# Antibody mutations at the pocket of yeast FK506-binding protein 1

A tryptophan forms the floor of the hydrophobic pocket of FK506-binding protein 1, a prolyl isomerase from Saccharomyces cerevisiae. An antibody Fv against this target was mutated in successive trials, each made on the best design so far, called the template. All structures and outcomes came from computational prediction, and none was measured in an assay.

Target: SEVIEGNVKIDRISPGDGATFPKTGDLVTIHYTGTLENGQKFDSSVDRGSPFQCNIGVGQVIKGWDVGIPKLSVGEKARLTIPGPYAYGPRGFPGLIPPNSTLVFDVELLKVN

Starting Fv: VH: EVQLVQSGAEVKKPGSSVKVSCKASGGTSGSYATSWVRQAPGQGLEWMGGINTLLDTINYAQKFQGRVTITADESTSTAYMELSSLRSEDTAVYYCARYVISFEKRKDSWGQGTLVTVSS VL: NFMLTQPHSVSESPGKTVTISCTRSSGSIDDSYVYWYQQRPGSAPTTVIYRDSKRRSGVPDRFSGSIDSSSNSASLTISGLKTEDEADYYCQSLDLSTEAWVFGGGTKLTVL

Antibody residues are marked HC (heavy chain) or LC (light chain) and numbered sequentially along each chain; unmarked residues belong to the target. Initially, HC Phe103 occupied the pocket around Trp65, while both chains contacted the target loop running from Arg91 to Pro98.

## Trial 1: HC glutamate 104 to phenylalanine

HC Glu104, in CDR-H3, touched only Val61. With phenylalanine there, the modelled interface improved, and the mutation was kept. The new ring lay against Phe52, Val61, Ile62, Trp65 and Phe105, while HC Phe103 gave up Val61 and Trp65 and gained a backbone hydrogen bond to Tyr32. This nonpolar pocket probably suited a ring better than a carboxylate, which is costly to bury.

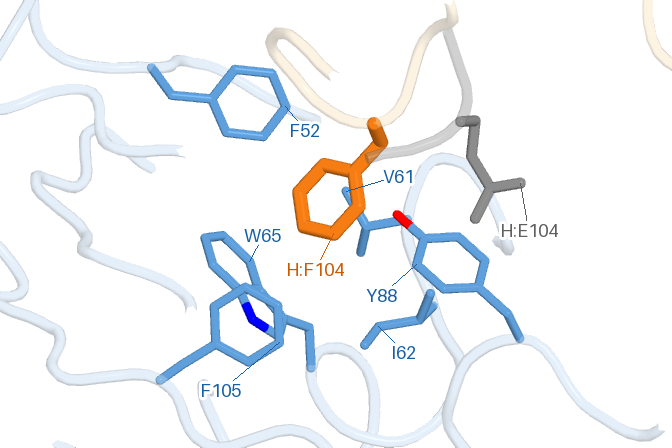
HC glutamate 104 (gray, overlaid on the new pose) to phenylalanine (orange), with target Phe52, Val61 and Trp65 in blue. Here and below, any dashes link polar atoms that lie close in one sampled model; the text follows the consensus of the predictions, so the two can differ.

## Trial 2: LC leucine 94 to tyrosine

LC Leu94, in CDR-L3, rested on Pro94. Tyrosine was computed to be favorable and joined the template. It reached Gly95 as well, and LC Asp30 gained a backbone hydrogen bond to Arg91. A flat ring likely covered this proline-glycine stretch more fully.

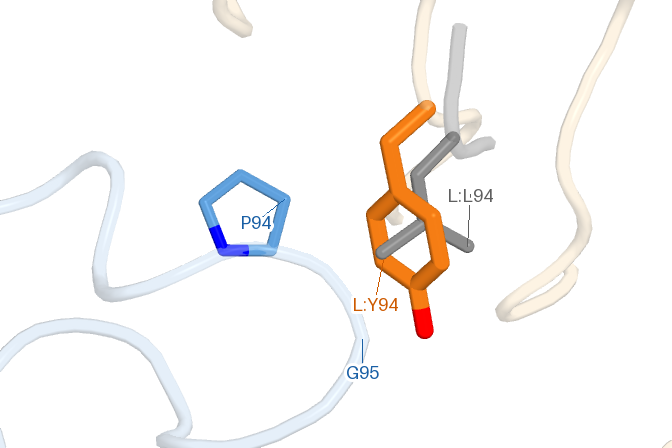
LC leucine 94 to tyrosine, beside Pro94 and Gly95.

## Trial 3: HC phenylalanine 104 to glutamate, LC aspartate 30 to glycine

HC Phe104 filled the pocket, and LC Asp30, in CDR-L1, bonded to Arg91 through its backbone. The modelled interface deteriorated sharply, so the template stood. No reliable pose emerged; losing the buried ring was a plausible cause, but glycine may have contributed.

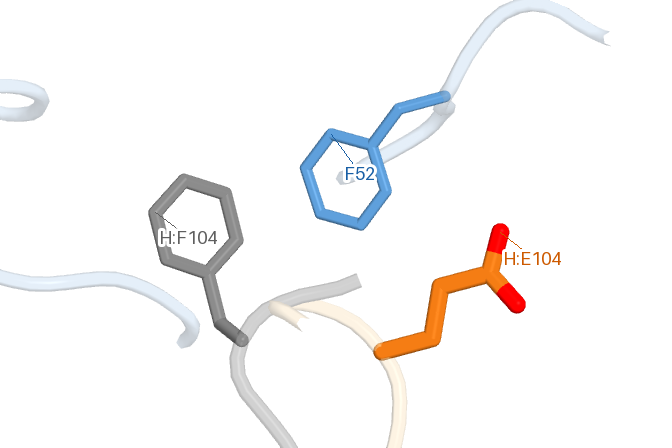
HC phenylalanine 104 to glutamate near Phe52, with the template overlaid.

## Trial 4: HC serine 29 to lysine, HC phenylalanine 103 to methionine

In the template, HC Ser29 of CDR-H1 hydrogen-bonded to Asp43, Ser44 and Arg48, and HC Phe103 lay against Tyr32, Arg48 and Phe52. The pair was computed to be slightly favorable and was carried forward. Lysine touched Asp47 instead, while methionine lost the packing against Tyr32 but retained backbone bonds to Tyr32 and Asp43. These contacts did not explain the small gain.

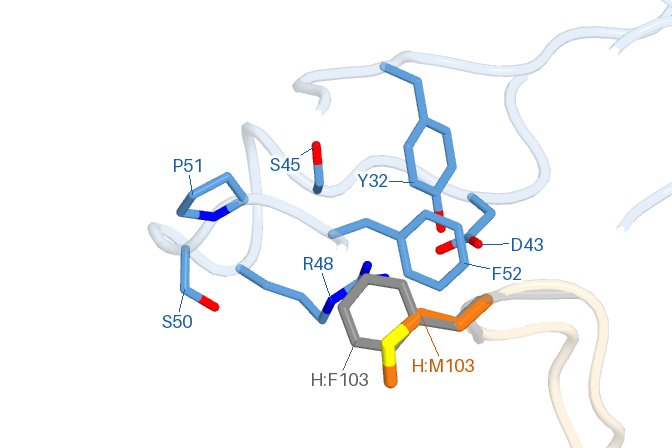
HC phenylalanine 103 to methionine, among Tyr32, Asp43, Arg48 and Phe52.

## Trial 5: HC phenylalanine 104 to glutamate

The ring contacting Trp65 and the pocket walls was now replaced on its own. This was computed to be strongly unfavorable and was discarded. Glutamate formed a salt bridge with Arg48 and kept Phe52, but abandoned Val61, Ile62, Trp65 and Phe105. The charge pair apparently could not repay the lost hydrophobic burial.

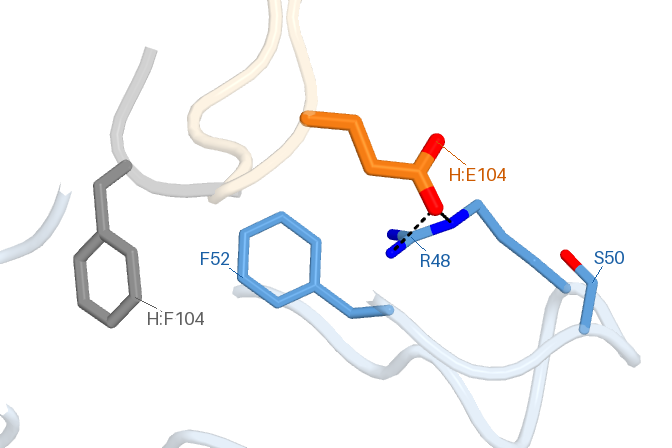
HC phenylalanine 104 to glutamate near Arg48 and Phe52, with the template overlaid.

## Trial 6: HC isoleucine 101 to proline

HC Ile101, in CDR-H3, sat on a patch formed by Phe42, Phe93, Leu96 and Ile97. With proline, the modelled interface deteriorated greatly, and isoleucine stayed. Proline reached only Phe93 and Leu96, and HC Ser102 and HC Met103 lost contacts with Arg48. Its constrained backbone may have disturbed the neighboring residues.

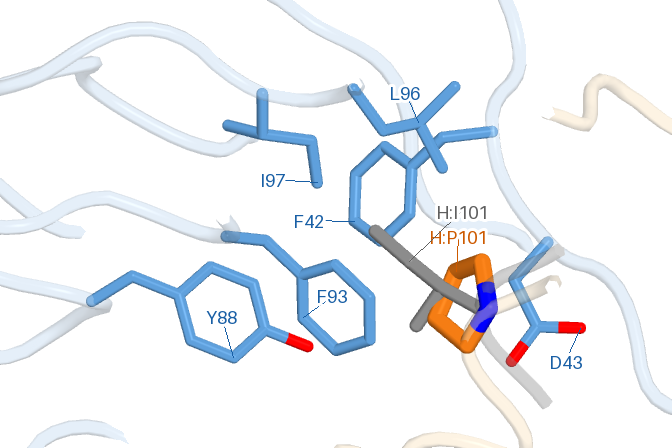
HC isoleucine 101 to proline, with Phe42, Phe93, Leu96 and Ile97.

## Trial 7: HC phenylalanine 104 to leucine, HC arginine 106 to leucine

HC Phe104 reached the pocket floor, and HC Arg106 leaned on Phe93. The computed effect was about neutral, leaving the template unchanged. HC Leu104 settled against Gln60, Val61 and Tyr88, HC Leu106 made no stable contact, and HC Ser31 gained contacts with Phe42. This alternative packing may have offset the departure from Trp65.

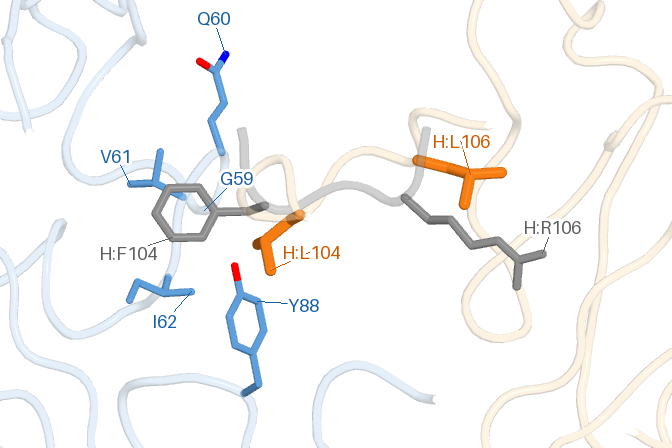
HC phenylalanine 104 and HC arginine 106 to leucine near Gln60, Val61 and Tyr88, with the template overlaid.

## Trial 8: HC isoleucine 101 to leucine, LC glutamate 99 to aspartate

HC Ile101 covered the Phe42 patch, whereas LC Glu99, in CDR-L3, had no consistent partner. The modelled interface held about level, and neither mutation was adopted. Leucine exchanged Leu96 for Tyr88, and aspartate remained unengaged. The patch seemed to accept either branched hydrocarbon.

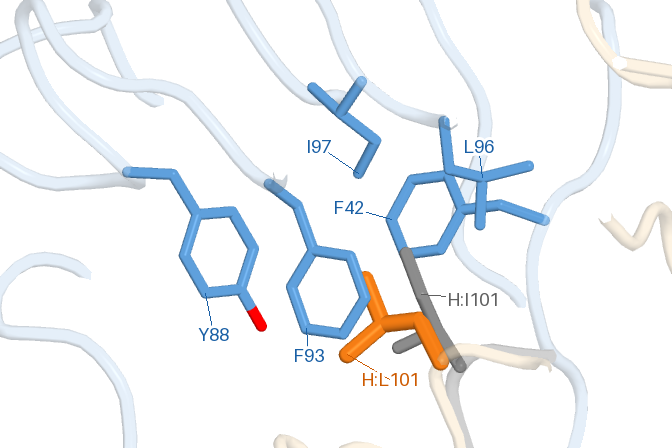
HC isoleucine 101 to leucine, with Phe42, Tyr88, Phe93 and Ile97.

## Trial 9: HC threonine 34 to methionine, HC leucine 55 to glutamine

HC Thr34, in CDR-H1, made no lasting target contact, and HC Leu55, in CDR-H2, touched Pro98. Together the mutations were computed to be highly unfavorable and were dropped. The pose was too uncertain to interpret. The larger methionine might have crowded the antibody's own structure, but neither mutation was isolated.

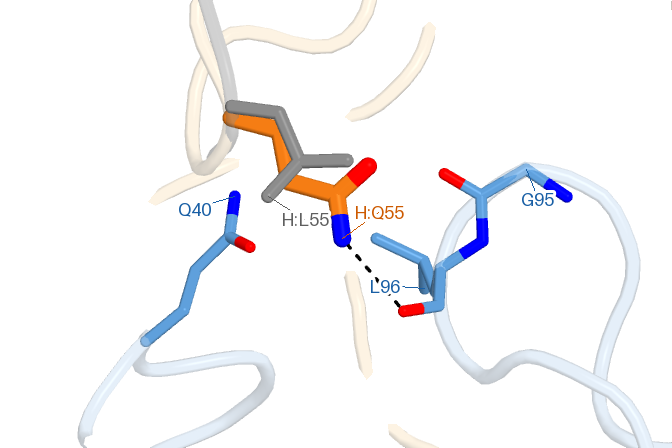
HC leucine 55 to glutamine near Gln40, Gly95 and Leu96, with the template overlaid.

## Trial 10: HC serine 31 to alanine, HC methionine 103 to glutamate

HC Ser31, in CDR-H1, bonded to the Lys41 backbone, and HC Met103 lay against Arg48 and Phe52. The modelled interface improved, and both mutations entered the template. Alanine held Lys41 backbone to backbone, while glutamate preserved methionine's contacts and added a salt bridge to Arg48. Pairing charges at the rim while HC Phe104 filled the pocket was a likely benefit, although alanine's share was unresolved.

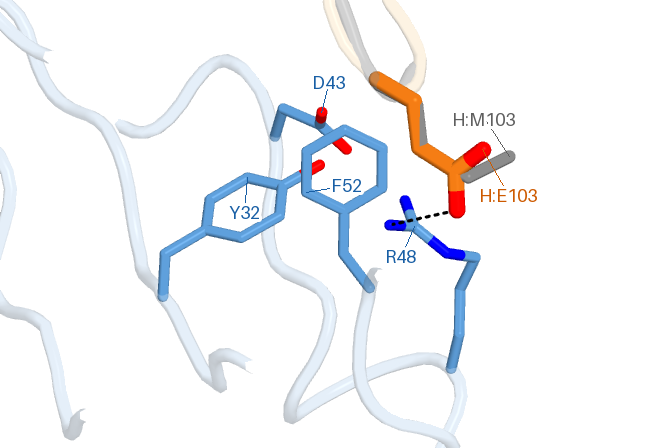
HC methionine 103 to glutamate, with Tyr32, Asp43, Arg48 and Phe52.

## Trial 11: HC isoleucine 101 to proline

In the new template, HC Ile101 still touched Phe42, Phe93, Leu96 and Ile97. Proline was computed to be slightly unfavorable and was not retained. It lost Ile97 but this time kept Phe42, although HC Leu54 lost that contact. The salt bridge from HC Glu103 may have steadied the loop and softened the penalty.

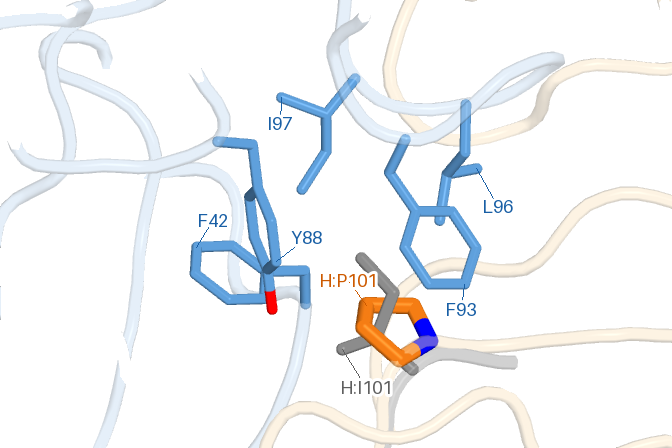
HC isoleucine 101 to proline, beside Phe42, Phe93 and Ile97.

## Trial 12: LC tyrosine 33 to glutamate

LC Tyr33, in CDR-L1, lay across Arg91 and Pro94. Glutamate left the modelled interface essentially unchanged, so tyrosine remained. The acid touched Arg91 without forming a salt bridge and lost Pro94, suggesting that this ring contributed little.

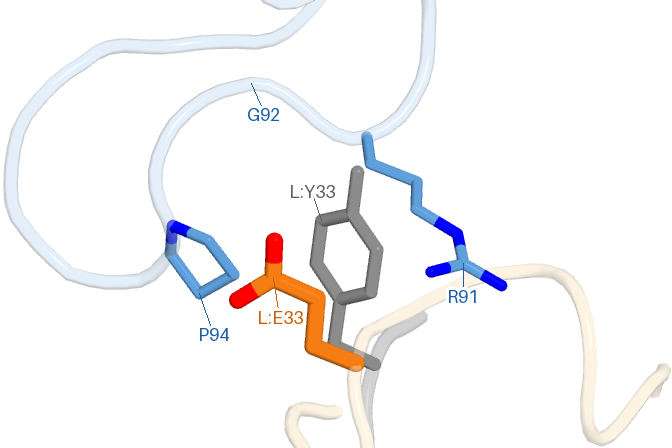
LC tyrosine 33 to glutamate, with Arg91, Gly92 and Pro94.

## Trial 13: HC leucine 55 to glutamine, LC tyrosine 35 to asparagine

HC Leu55 met Pro98, and LC Tyr35, in CDR-L1, grazed Pro94. The combination was computed to be unfavorable and was set aside. Glutamine still reached Pro98, but asparagine had no regular partner. Despite gains elsewhere, HC Ile101 lost Phe42 and LC Tyr94 lost Gly95, suggesting a shift toward poorer packing.

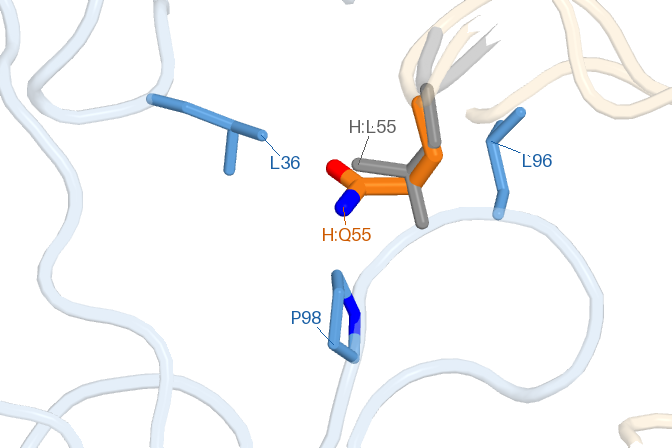
HC leucine 55 to glutamine, with Leu36, Leu96 and Pro98.

## Trial 14: HC tyrosine 32 to arginine, HC tyrosine 99 to phenylalanine

HC Tyr32, in CDR-H1, brushed Leu96, and HC Tyr99, in CDR-H3, hydrogen-bonded to the Pro94 backbone. The modelled interface deteriorated, and the template was retained. Arginine remained marginal, while phenylalanine touched Gly95 but made no hydrogen bond. The missing hydroxyl may have mattered, though HC Lys29 also lost Asp47 and a cost from arginine could not be excluded.

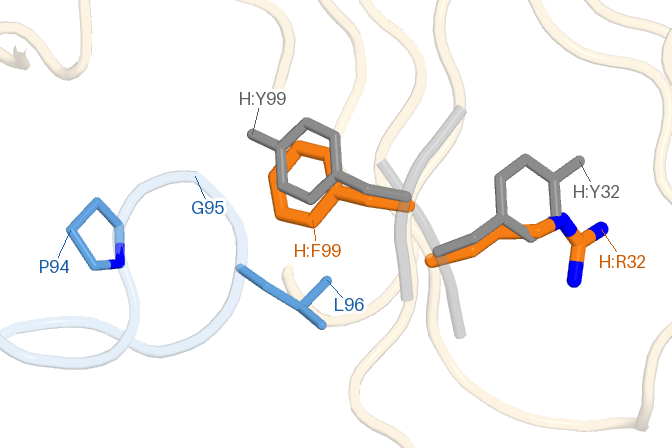
HC tyrosine 99 to phenylalanine and HC tyrosine 32 to arginine, with Pro94, Gly95 and Leu96.

## Trial 15: HC isoleucine 101 to proline, HC phenylalanine 104 to methionine

HC Ile101 occupied the Phe42 patch and HC Phe104 the pocket. Replacing both was computed to be unfavorable, and neither mutation was kept. Proline again lost Ile97, and methionine reached Trp65 but missed Phe52. Thinner packing at either site could have been responsible.

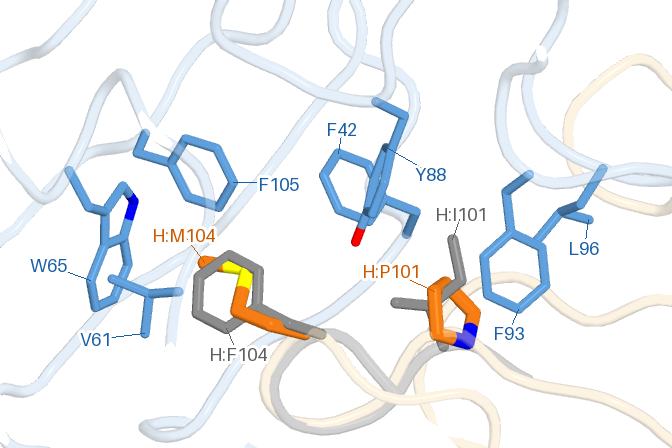
HC phenylalanine 104 to methionine and HC isoleucine 101 to proline, with Phe42, Trp65 and Phe93.

## Trial 16: HC lysine 29 to glutamate

HC Lys29 touched Asp47 and bonded to its backbone. Reversing the charge made little computed difference, and lysine stayed. Glutamate remained against Asp47 despite their like charges, perhaps because water screened the repulsion.

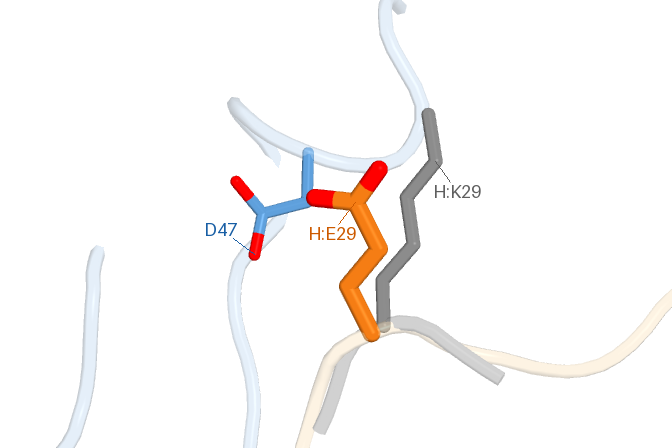
HC lysine 29 to glutamate, beside Asp47.

## Trial 17: HC asparagine 52 to glutamine, LC tyrosine 33 to glutamine

HC Asn52, in CDR-H2, hydrogen-bonded to the backbone of Gly95 and Leu96, while LC Tyr33 covered Arg91 and Pro94. The modelled interface deteriorated, and the pair was rejected. HC Gln52 only skimmed its former partners, whereas LC Gln33 kept its contacts and bonded to the Gly92 backbone. Since LC position 33 had tolerated glutamate, the longer amide at HC position 52 was the likelier cause.

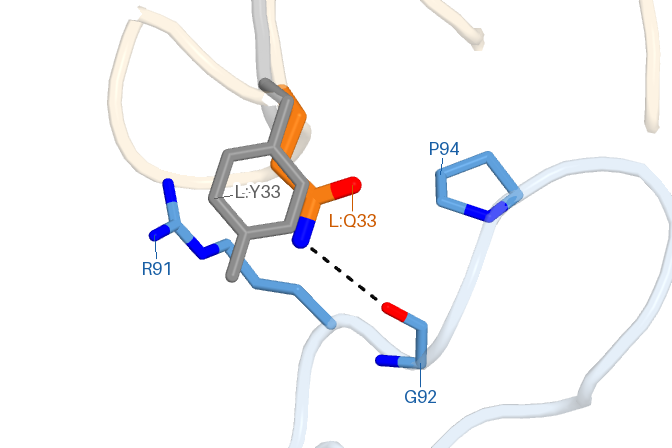
LC tyrosine 33 to glutamine, with Arg91, Gly92 and Pro94.

## The final design

The best design was the template from trial 10: VH: EVQLVQSGAEVKKPGSSVKVSCKASGGTKGAYATSWVRQAPGQGLEWMGGINTLLDTINYAQKFQGRVTITADESTSTAYMELSSLRSEDTAVYYCARYVISEFKRKDSWGQGTLVTVSS VL: NFMLTQPHSVSESPGKTVTISCTRSSGSIDDSYVYWYQQRPGSAPTTVIYRDSKRRSGVPDRFSGSIDSSSNSASLTISGLKTEDEADYYCQSYDLSTEAWVFGGGTKLTVL

Relative to the start, it carried HC serine 29 to lysine, HC serine 31 to alanine, HC phenylalanine 103 to glutamate, HC glutamate 104 to phenylalanine and LC leucine 94 to tyrosine. Its interface was predicted with confidence and computed to be far more favorable than the original.

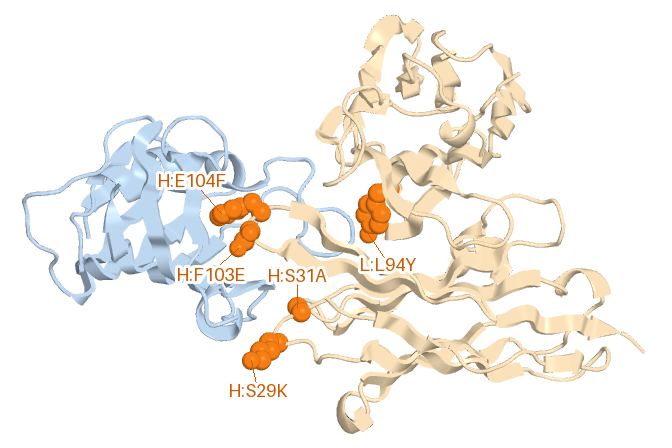
The final complex, with the target pale blue, the antibody pale orange and the mutated side chains as orange spheres.

## What the target wants from a binder

The predictions favored a hydrophobic side chain at HC 104, with phenylalanine filling the Trp65 pocket, and an adjacent glutamate at HC 103 to pair with Arg48. They also favored isoleucine or leucine at HC 101, beside the unvaried HC Leu54 on the Phe42 patch, and tyrosine at LC 94 over Pro94 and Gly95. HC Asn52 and HC Tyr99, which bonded to that loop's backbone, and HC Leu55 on Pro98 appeared worth keeping, although only paired mutations tested them.

HC 29 and LC 33 each tolerated glutamate without benefit. The clearest things to avoid were glutamate at HC 104, even when it found a salt bridge, and proline at HC 101, whose predicted cost ranged from slight to large depending on the template.